Researcher: The target is a DUF3263 domain-containing protein from Rhodococcus, possibly just one domain of it, and the binder is an 81-residue minibinder.

Target sequence: MRRPAPARRYTAYSGFAGIRLREERELVTFAARWYPFGGASAEDIMLTFGLQPSLYYTRLGHVLDHHTSNELGVSPEMHSLLRKRCRVHRCR

Starting design: MRRRLRRASRRSLRRANKMMKKMMLELFEAFVEENDVPEEEREKLFKELEKEFKKLKKKFPAKPRIVYLQLLYALEDMYNQ

Backbone model:
């Protein structure tokens, strides 16, 4: 009896890209949690990710530009709101 | 690292350091495989990654998620320039 083939890996996000997306979802989840409160403080960003706010928003914006709300596990509305927030911080 | 910690804290630090080393190795192997890094480039890339890992462990002692995230981005920067 032949062993069934292993389940196909989740889309194109196995290996390093999968590890990266998983960690980047944490950025998005954190940003979404703090969005209703005007965004996370610089102190909370540093304690959670070890990032200065400018770099945090740059990476968050990049993640949001390159991944759909479904891939990131947030609503389409929150995805759009976070992208707007990142654009404001990048224009500074 | 500075002061002798309570026994439970010392075990937690050793576990975190061991975990971070394992995570760094797994990250490197996944990156090398996915990007088809030539064998002749791997040793140099790994030495650079180890150097960054040491710096990040000093900067963020016992903070494996921070160190891991920073290594992830550093590895791409090192390789892709």
């Amino acid at each position: 009896m032949r062993r069934p083939a292993p389940a196909r890996r989740y889309t194109a996000y196995s290996g390093f890209a999968g590890i990266r997306l998983r960690e980047e979802r944490e950025l998005v989840t954190f940003a979404a949690r703090w969005y209703p409160f005007g965004g996370a403080s610089a102190e909370d960003i540093m304690l959670t990710f070890g990032l200065q706010p400018s770099l945090y928003y740059t990476r968050l914006g990049h993640v949001l530009d390159h991944h759909t709300s479904n891939e990131l596990g947030v609503s389409p509305e929150m995805h759009s709101l976070l992208r707007k927030r990142c654009r404001v911080h990048r224009c500074r | 690292m500075r002061r002798r910690l309570r026994r439970a804290s010392r075990r937690s630090l050793r576990r975190a350091n061991k975990m971070m080393k394992k995570m760094m190795l797994e990250l490197f192997e996944a990156f090398v495989e996915e990007n088809d890094v030539p064998e002749e480039e791997r040793e140099k890339l790994f030495k650079e990654l180890e150097k960054e890992f040491k710096k990040l462990k000093k900067k963020f002692p016992a903070k494996p998620r921070i160190v891991y995230l920073q290594l992830l981005y550093a590895l791409e920067d090192m390789y892709n320039q």

What does the site look like?

Modeller: It is mostly helical. The target offers a hydrophobic patch at F16 and I19, charged side chains at R20, E23, E24 and R59, and a helix end running through T48 and F49 into a loop at G50. The binder meets it mainly with its first and third helices. Every structure and outcome discussed here is computed, and none is measured.

Researcher: Binder K63 sits in a loop and makes no lasting contact with the target. What does K63→R do?

Modeller: Predicted binding is essentially unchanged. The arginine donates a hydrogen bond to the backbone of target L47, but this apparently adds little, so the working design keeps K63.

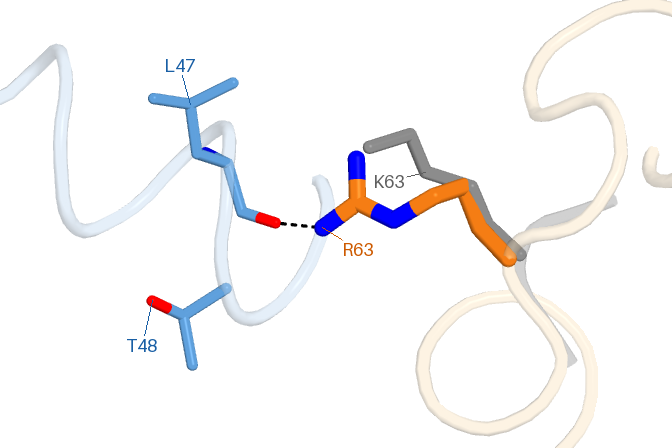
K63→R near target L47 and T48, with the old side chain gray, the new one orange and target residues blue. Here and below, any dashes link polar atoms that lie close in one sampled model; only those that persist from model to model count as bonds in the text.

Researcher: L27, in the binder's first helix, rests against target F16 and I19. How does L27→E fare?

Modeller: It brings a large predicted loss, and the variant has no reliable placement on the target. A carboxylate is costly to shield from water, and this hydrophobic patch probably offers nothing in return.

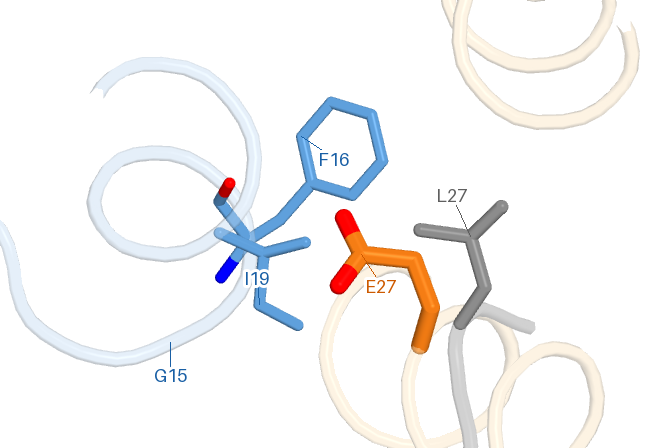
L27→E overlaid on the earlier pose, beside target G15, F16 and I19.

Researcher: Binder F60 lies in a loop, against target G50. What about F60→Y?

Modeller: Predicted affinity is much lower, and the binding geometry becomes uncertain. Tyrosine adds only a hydroxyl, so I infer that the ring's tip has little spare room or no polar partner.

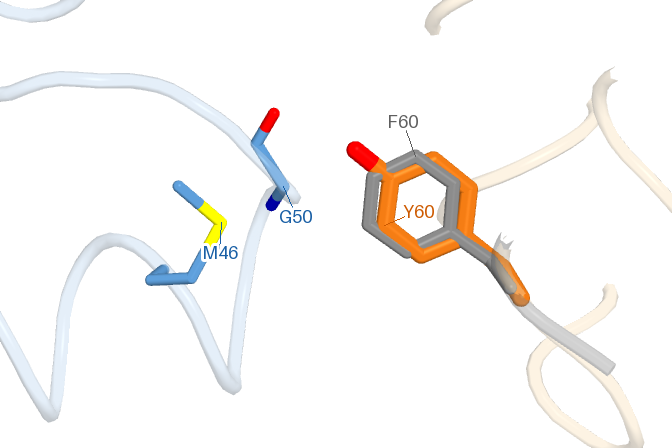
F60→Y overlaid on the earlier pose, beside target M46 and G50.

Researcher: L72, in the binder's third helix, touches target F16, I19, R20 and E23. What happens with L72→N?

Modeller: The modelled interface deteriorates sharply, leaving no trustworthy arrangement. Asparagine is close to leucine in size, but its polar amide is probably a poor cover for F16 and I19.

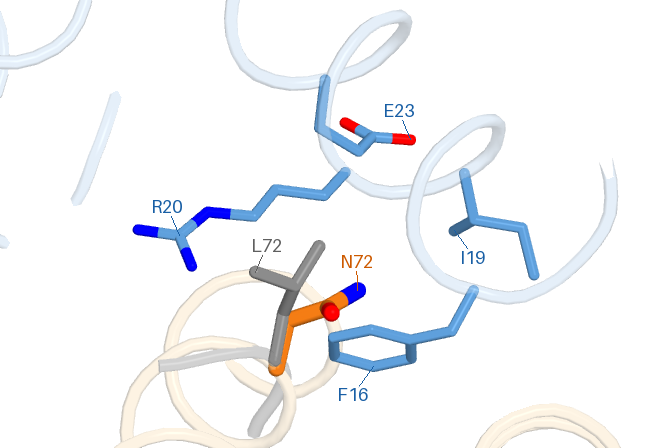
L72→N overlaid on the earlier pose, among target F16, I19, R20 and E23.

Researcher: Back at binder L27, on target F16 and I19, what does L27→H give?

Modeller: That mutation is predicted to be very harmful, with no dependable docking. Histidine is usually uncharged yet still polar, so together with glutamate it suggests that this position needs a nonpolar side chain.

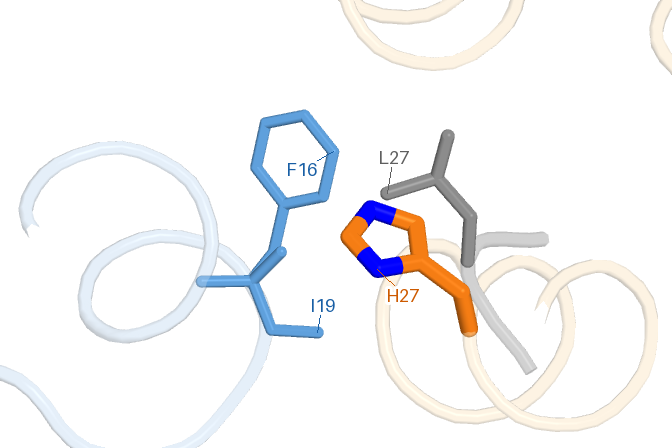
L27→H overlaid on the earlier pose, beside target F16 and I19.

Researcher: Target R20 is among the neighbours of binder L72. How does L72→D turn out?

Modeller: Predicted binding is greatly reduced, and the complex is poorly defined. Aspartate could in principle pair with R20, but it would also sit near the negative E23 and remove hydrophobic contact with F16 and I19.

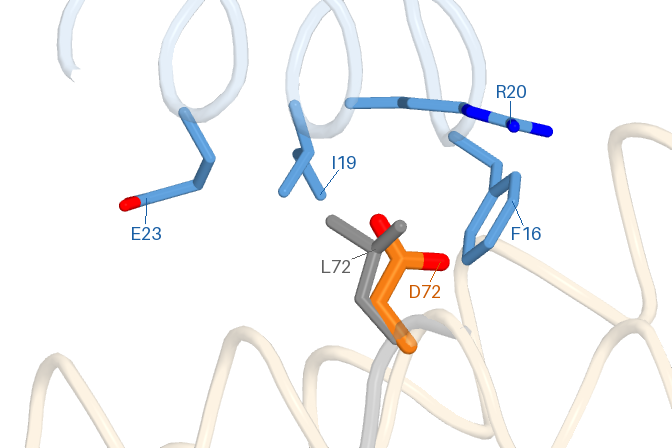
L72→D overlaid on the earlier pose, among target F16, I19, R20 and E23.

Researcher: And F60→L, replacing the binder ring that lies against target G50?

Modeller: Predicted affinity is lower, though the drop is smaller than with tyrosine. The placement is again uncertain. Glycine leaves the backbone exposed, and a flat, nonpolar ring may cover it better than a branched leucine does.

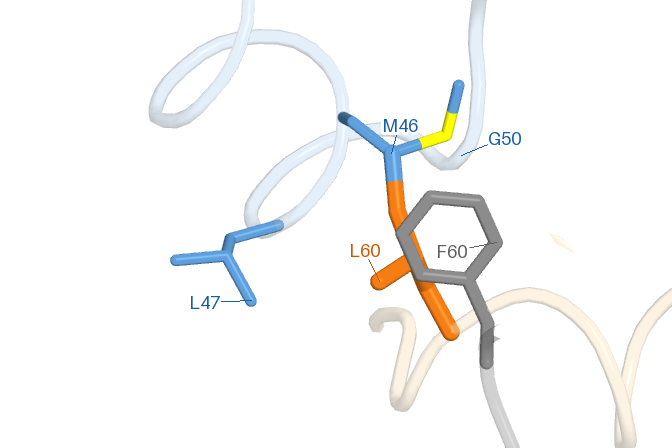
L72 aside, this close-up shows F60→L beside target M46, L47 and G50.

Researcher: What does L72→F do, where the binder's leucine meets target F16, I19, R20 and E23?

Modeller: There is a clear predicted loss, milder than with asparagine or aspartate, and no convincing binding mode. Being hydrophobic seems insufficient here, as the ring may be too bulky for the space.

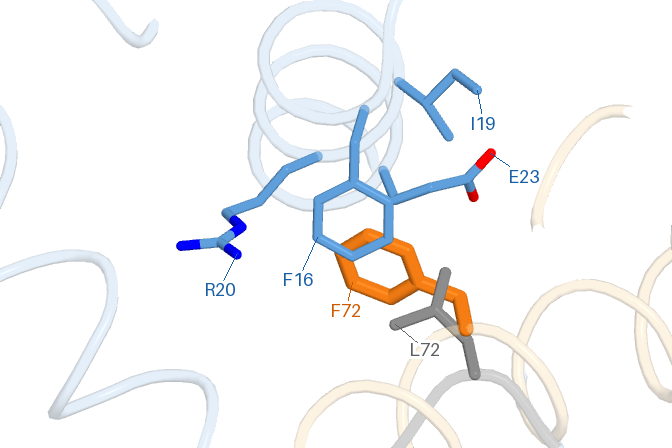
L72→F among target F16, I19, R20 and E23.

Researcher: What about L72→E, among those same target residues?

Modeller: Predicted affinity falls steeply, and the binder finds no settled position. Glutamate reaches farther than aspartate but probably shares its difficulty, placing charge between a hydrophobic patch and E23.

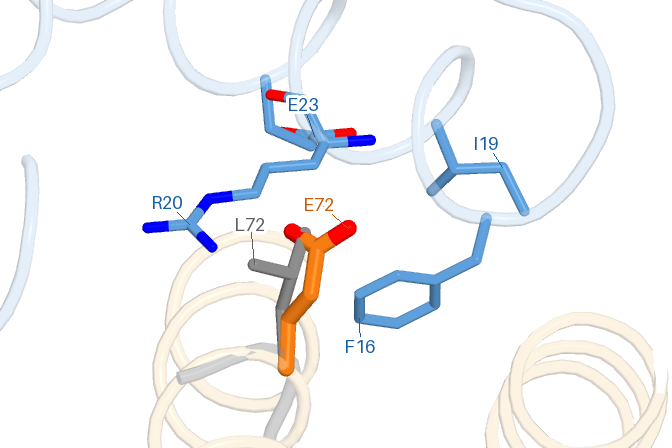
L72→E overlaid on the earlier pose, among target F16, I19, R20 and E23.

Researcher: Q70, in the binder's third helix, hydrogen-bonds to the backbone of target F49 and G50. What comes of Q70→H?

Modeller: A large predicted gain, and this variant becomes the working design. Histidine bonds to the same backbone, so the contacts alone don't explain the difference. Its ring has less freedom than a glutamine side chain and may hold the bonding geometry more steadily.

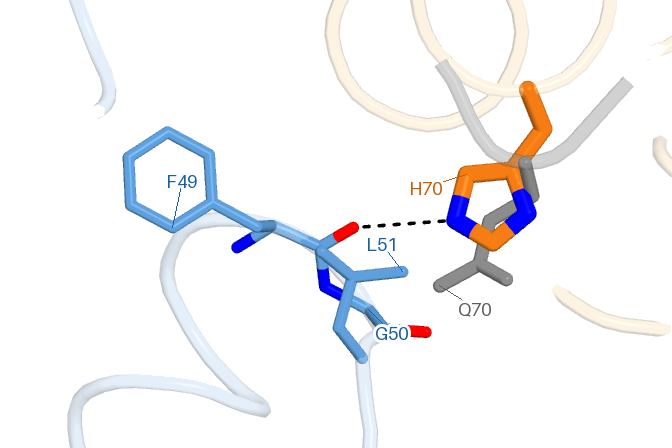
Q70→H beside target F49, G50 and L51.

Researcher: Binder I66, in the same helix, nestles against target T48, F49 and G50. How does I66→A compare with the working design?

Modeller: The modelled interface deteriorates. Alanine keeps contact only with F49. Elsewhere, binder A30 now touches target G15, and binder R65 touches target E26 and F49, but these evidently don't compensate. Isoleucine's bulk probably helps fill the space at this helix end, and it stays.

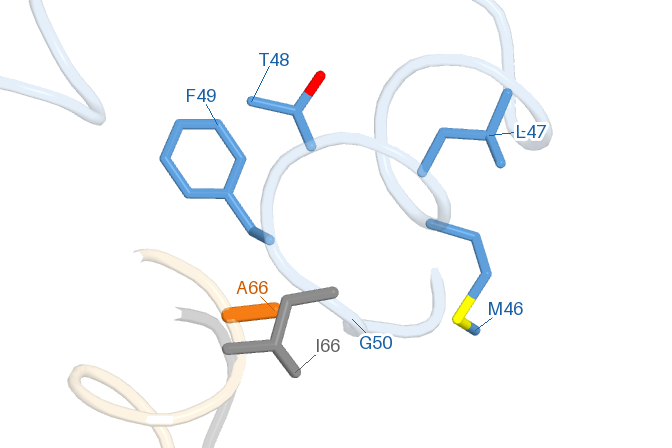
I66→A beside target M46, L47, T48, F49 and G50.

Researcher: R2 is in a loop at the start of the binder and has no persistent target contact. What about R2→A?

Modeller: It is predicted to be harmless, with no real benefit either. Alanine makes no persistent contact, as might be expected so far from the site. The working design keeps R2.

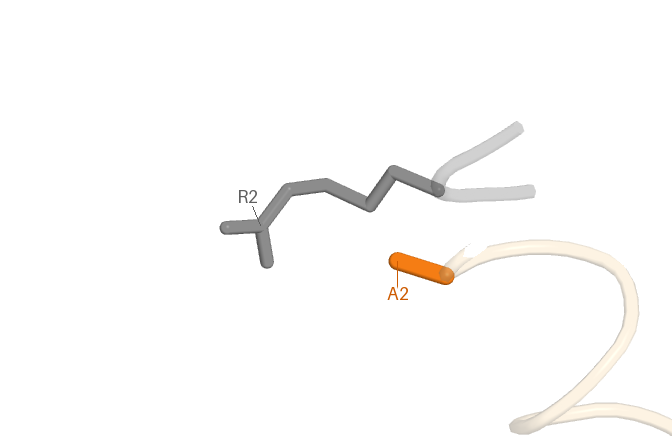
R2→A, with no target residue near enough to be drawn.

Researcher: E52, in the binder's second helix, also has no persistent target contact. What does E52→V do?

Modeller: Predicted binding is greatly reduced, and the docking becomes unreliable. Target contacts don't account for this. Valine favors helices less than glutamate does and removes a charge, so it may disturb the fold that positions the binding residues.

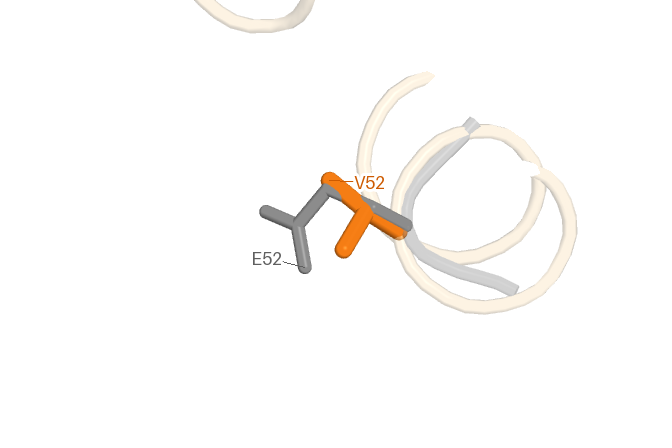
E52→V overlaid on the earlier pose, with no target residue near enough to be drawn.

Researcher: In the working design, binder Y73 lies against target R20, E24 and R59 and hydrogen-bonds to E24. How does Y73→I fare?

Modeller: The mutation is predicted to be very harmful, and no credible pose emerges. Isoleucine cannot donate a side-chain hydrogen bond, and it probably lacks the reach and flat face that suit tyrosine to these long, charged neighbours.

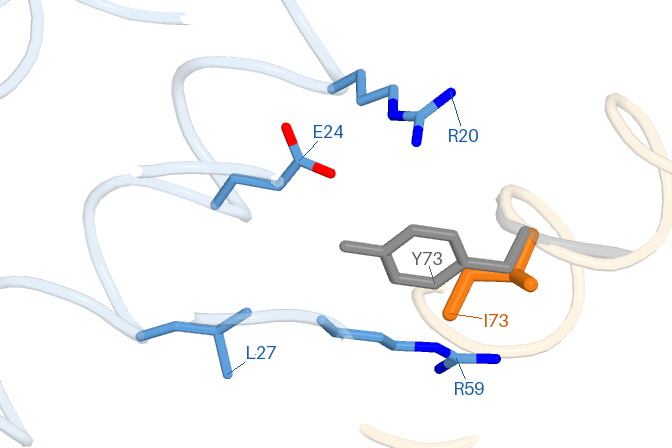
Y73→I overlaid on the earlier pose, beside target R20, E24, L27 and R59.

Researcher: Binder L72 still touches target F16, I19, R20 and E23. What happens with L72→I?

Modeller: Predicted affinity is much higher, and the working design now carries Q70→H/L72→I. Isoleucine contacts F16, R20 and E23 but no longer I19, so added contact is not the explanation. It keeps leucine's size and nonpolar character, unlike the other replacements here, and its branch nearer the backbone may simply fit better.

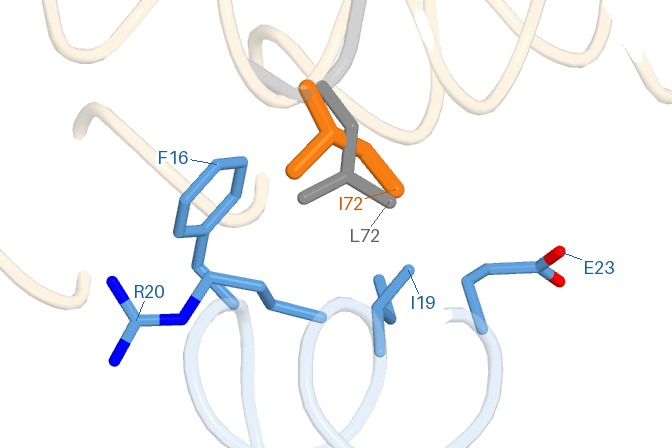
L72→I among target F16, I19, R20 and E23.

Researcher: Binder Y73 now lies against target E24 and R59, still hydrogen-bonded to E24. What does Y73→Q give?

Modeller: The modelled interface deteriorates badly. Glutamine touches R59 but loses E24, hydrogen bond included, while binder I72 picks up target I19. With isoleucine also doing poorly at 73, the position seems to need the ring and its distant hydroxyl together.

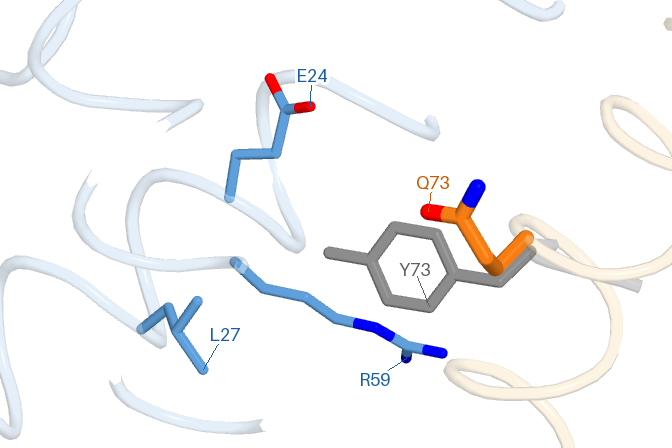
Y73→Q beside target E24, L27 and R59.

Researcher: Binder H70 hydrogen-bonds to the backbone of target F49 and G50. What about H70→Y?

Modeller: There is a large predicted loss, with no well-defined complex. Tyrosine's hydroxyl lies farther out than the nitrogens of histidine or glutamine, so it probably overshoots the backbone they reach. H70 stays.

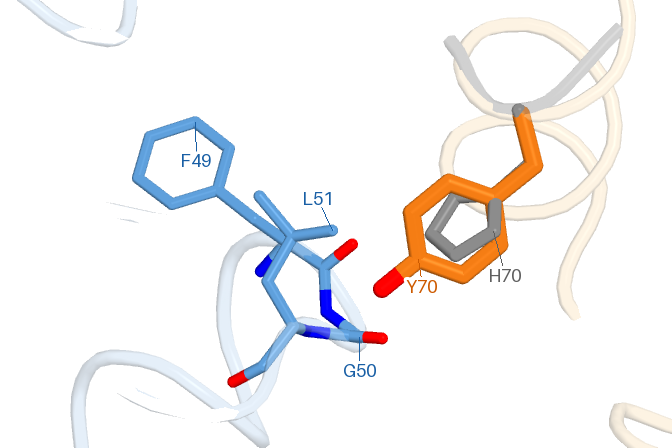
H70→Y overlaid on the earlier pose, beside target F49, G50 and L51.

Researcher: Which design is best overall?

Modeller: The one carrying Q70→H/L72→I. Its predicted binding is greatly improved over the start, and its interface is modelled with confidence.

Final design: MRRRLRRASRRSLRRANKMMKKMMLELFEAFVEENDVPEEEREKLFKELEKEFKKLKKKFPAKPRIVYLHLIYALEDMYNQ

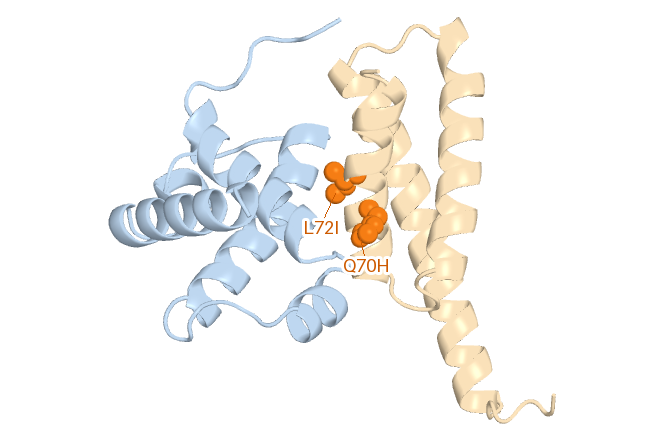
The whole final complex, with the target pale blue, the binder pale orange and the side chains that differ from the start as orange spheres.

Researcher: So what does this target want from a binder?

Modeller: The predictions favor a hydrophobic cover for target F16, supplied by binder L27, A30, F31, I72 and L75, with L27 and Y68 meeting target I19. Position 27 prefers leucine to polar or charged replacements. Position 72 wants a medium-sized aliphatic side chain, with isoleucine best among those tried and polar, acidic or aromatic ones disfavored.

Around target T48, F49 and G50, they favor phenylalanine at binder position 60, the bulk of isoleucine at 66, and histidine at 70 to bond with the backbone. On the charged side, they favor binder Y73, hydrogen-bonded to target E24 and lying against R59. Binder E76 forms a salt bridge with target R20, though no variant tests its importance.

The things to avoid, by these predictions, are polarity against the hydrophobic patch, tyrosine or leucine at 60, tyrosine at 70, and shortening the side chains at 66 or 73. Residues away from the target also deserve care, since alanine is tolerated at binder position 2 while valine at 52 is not.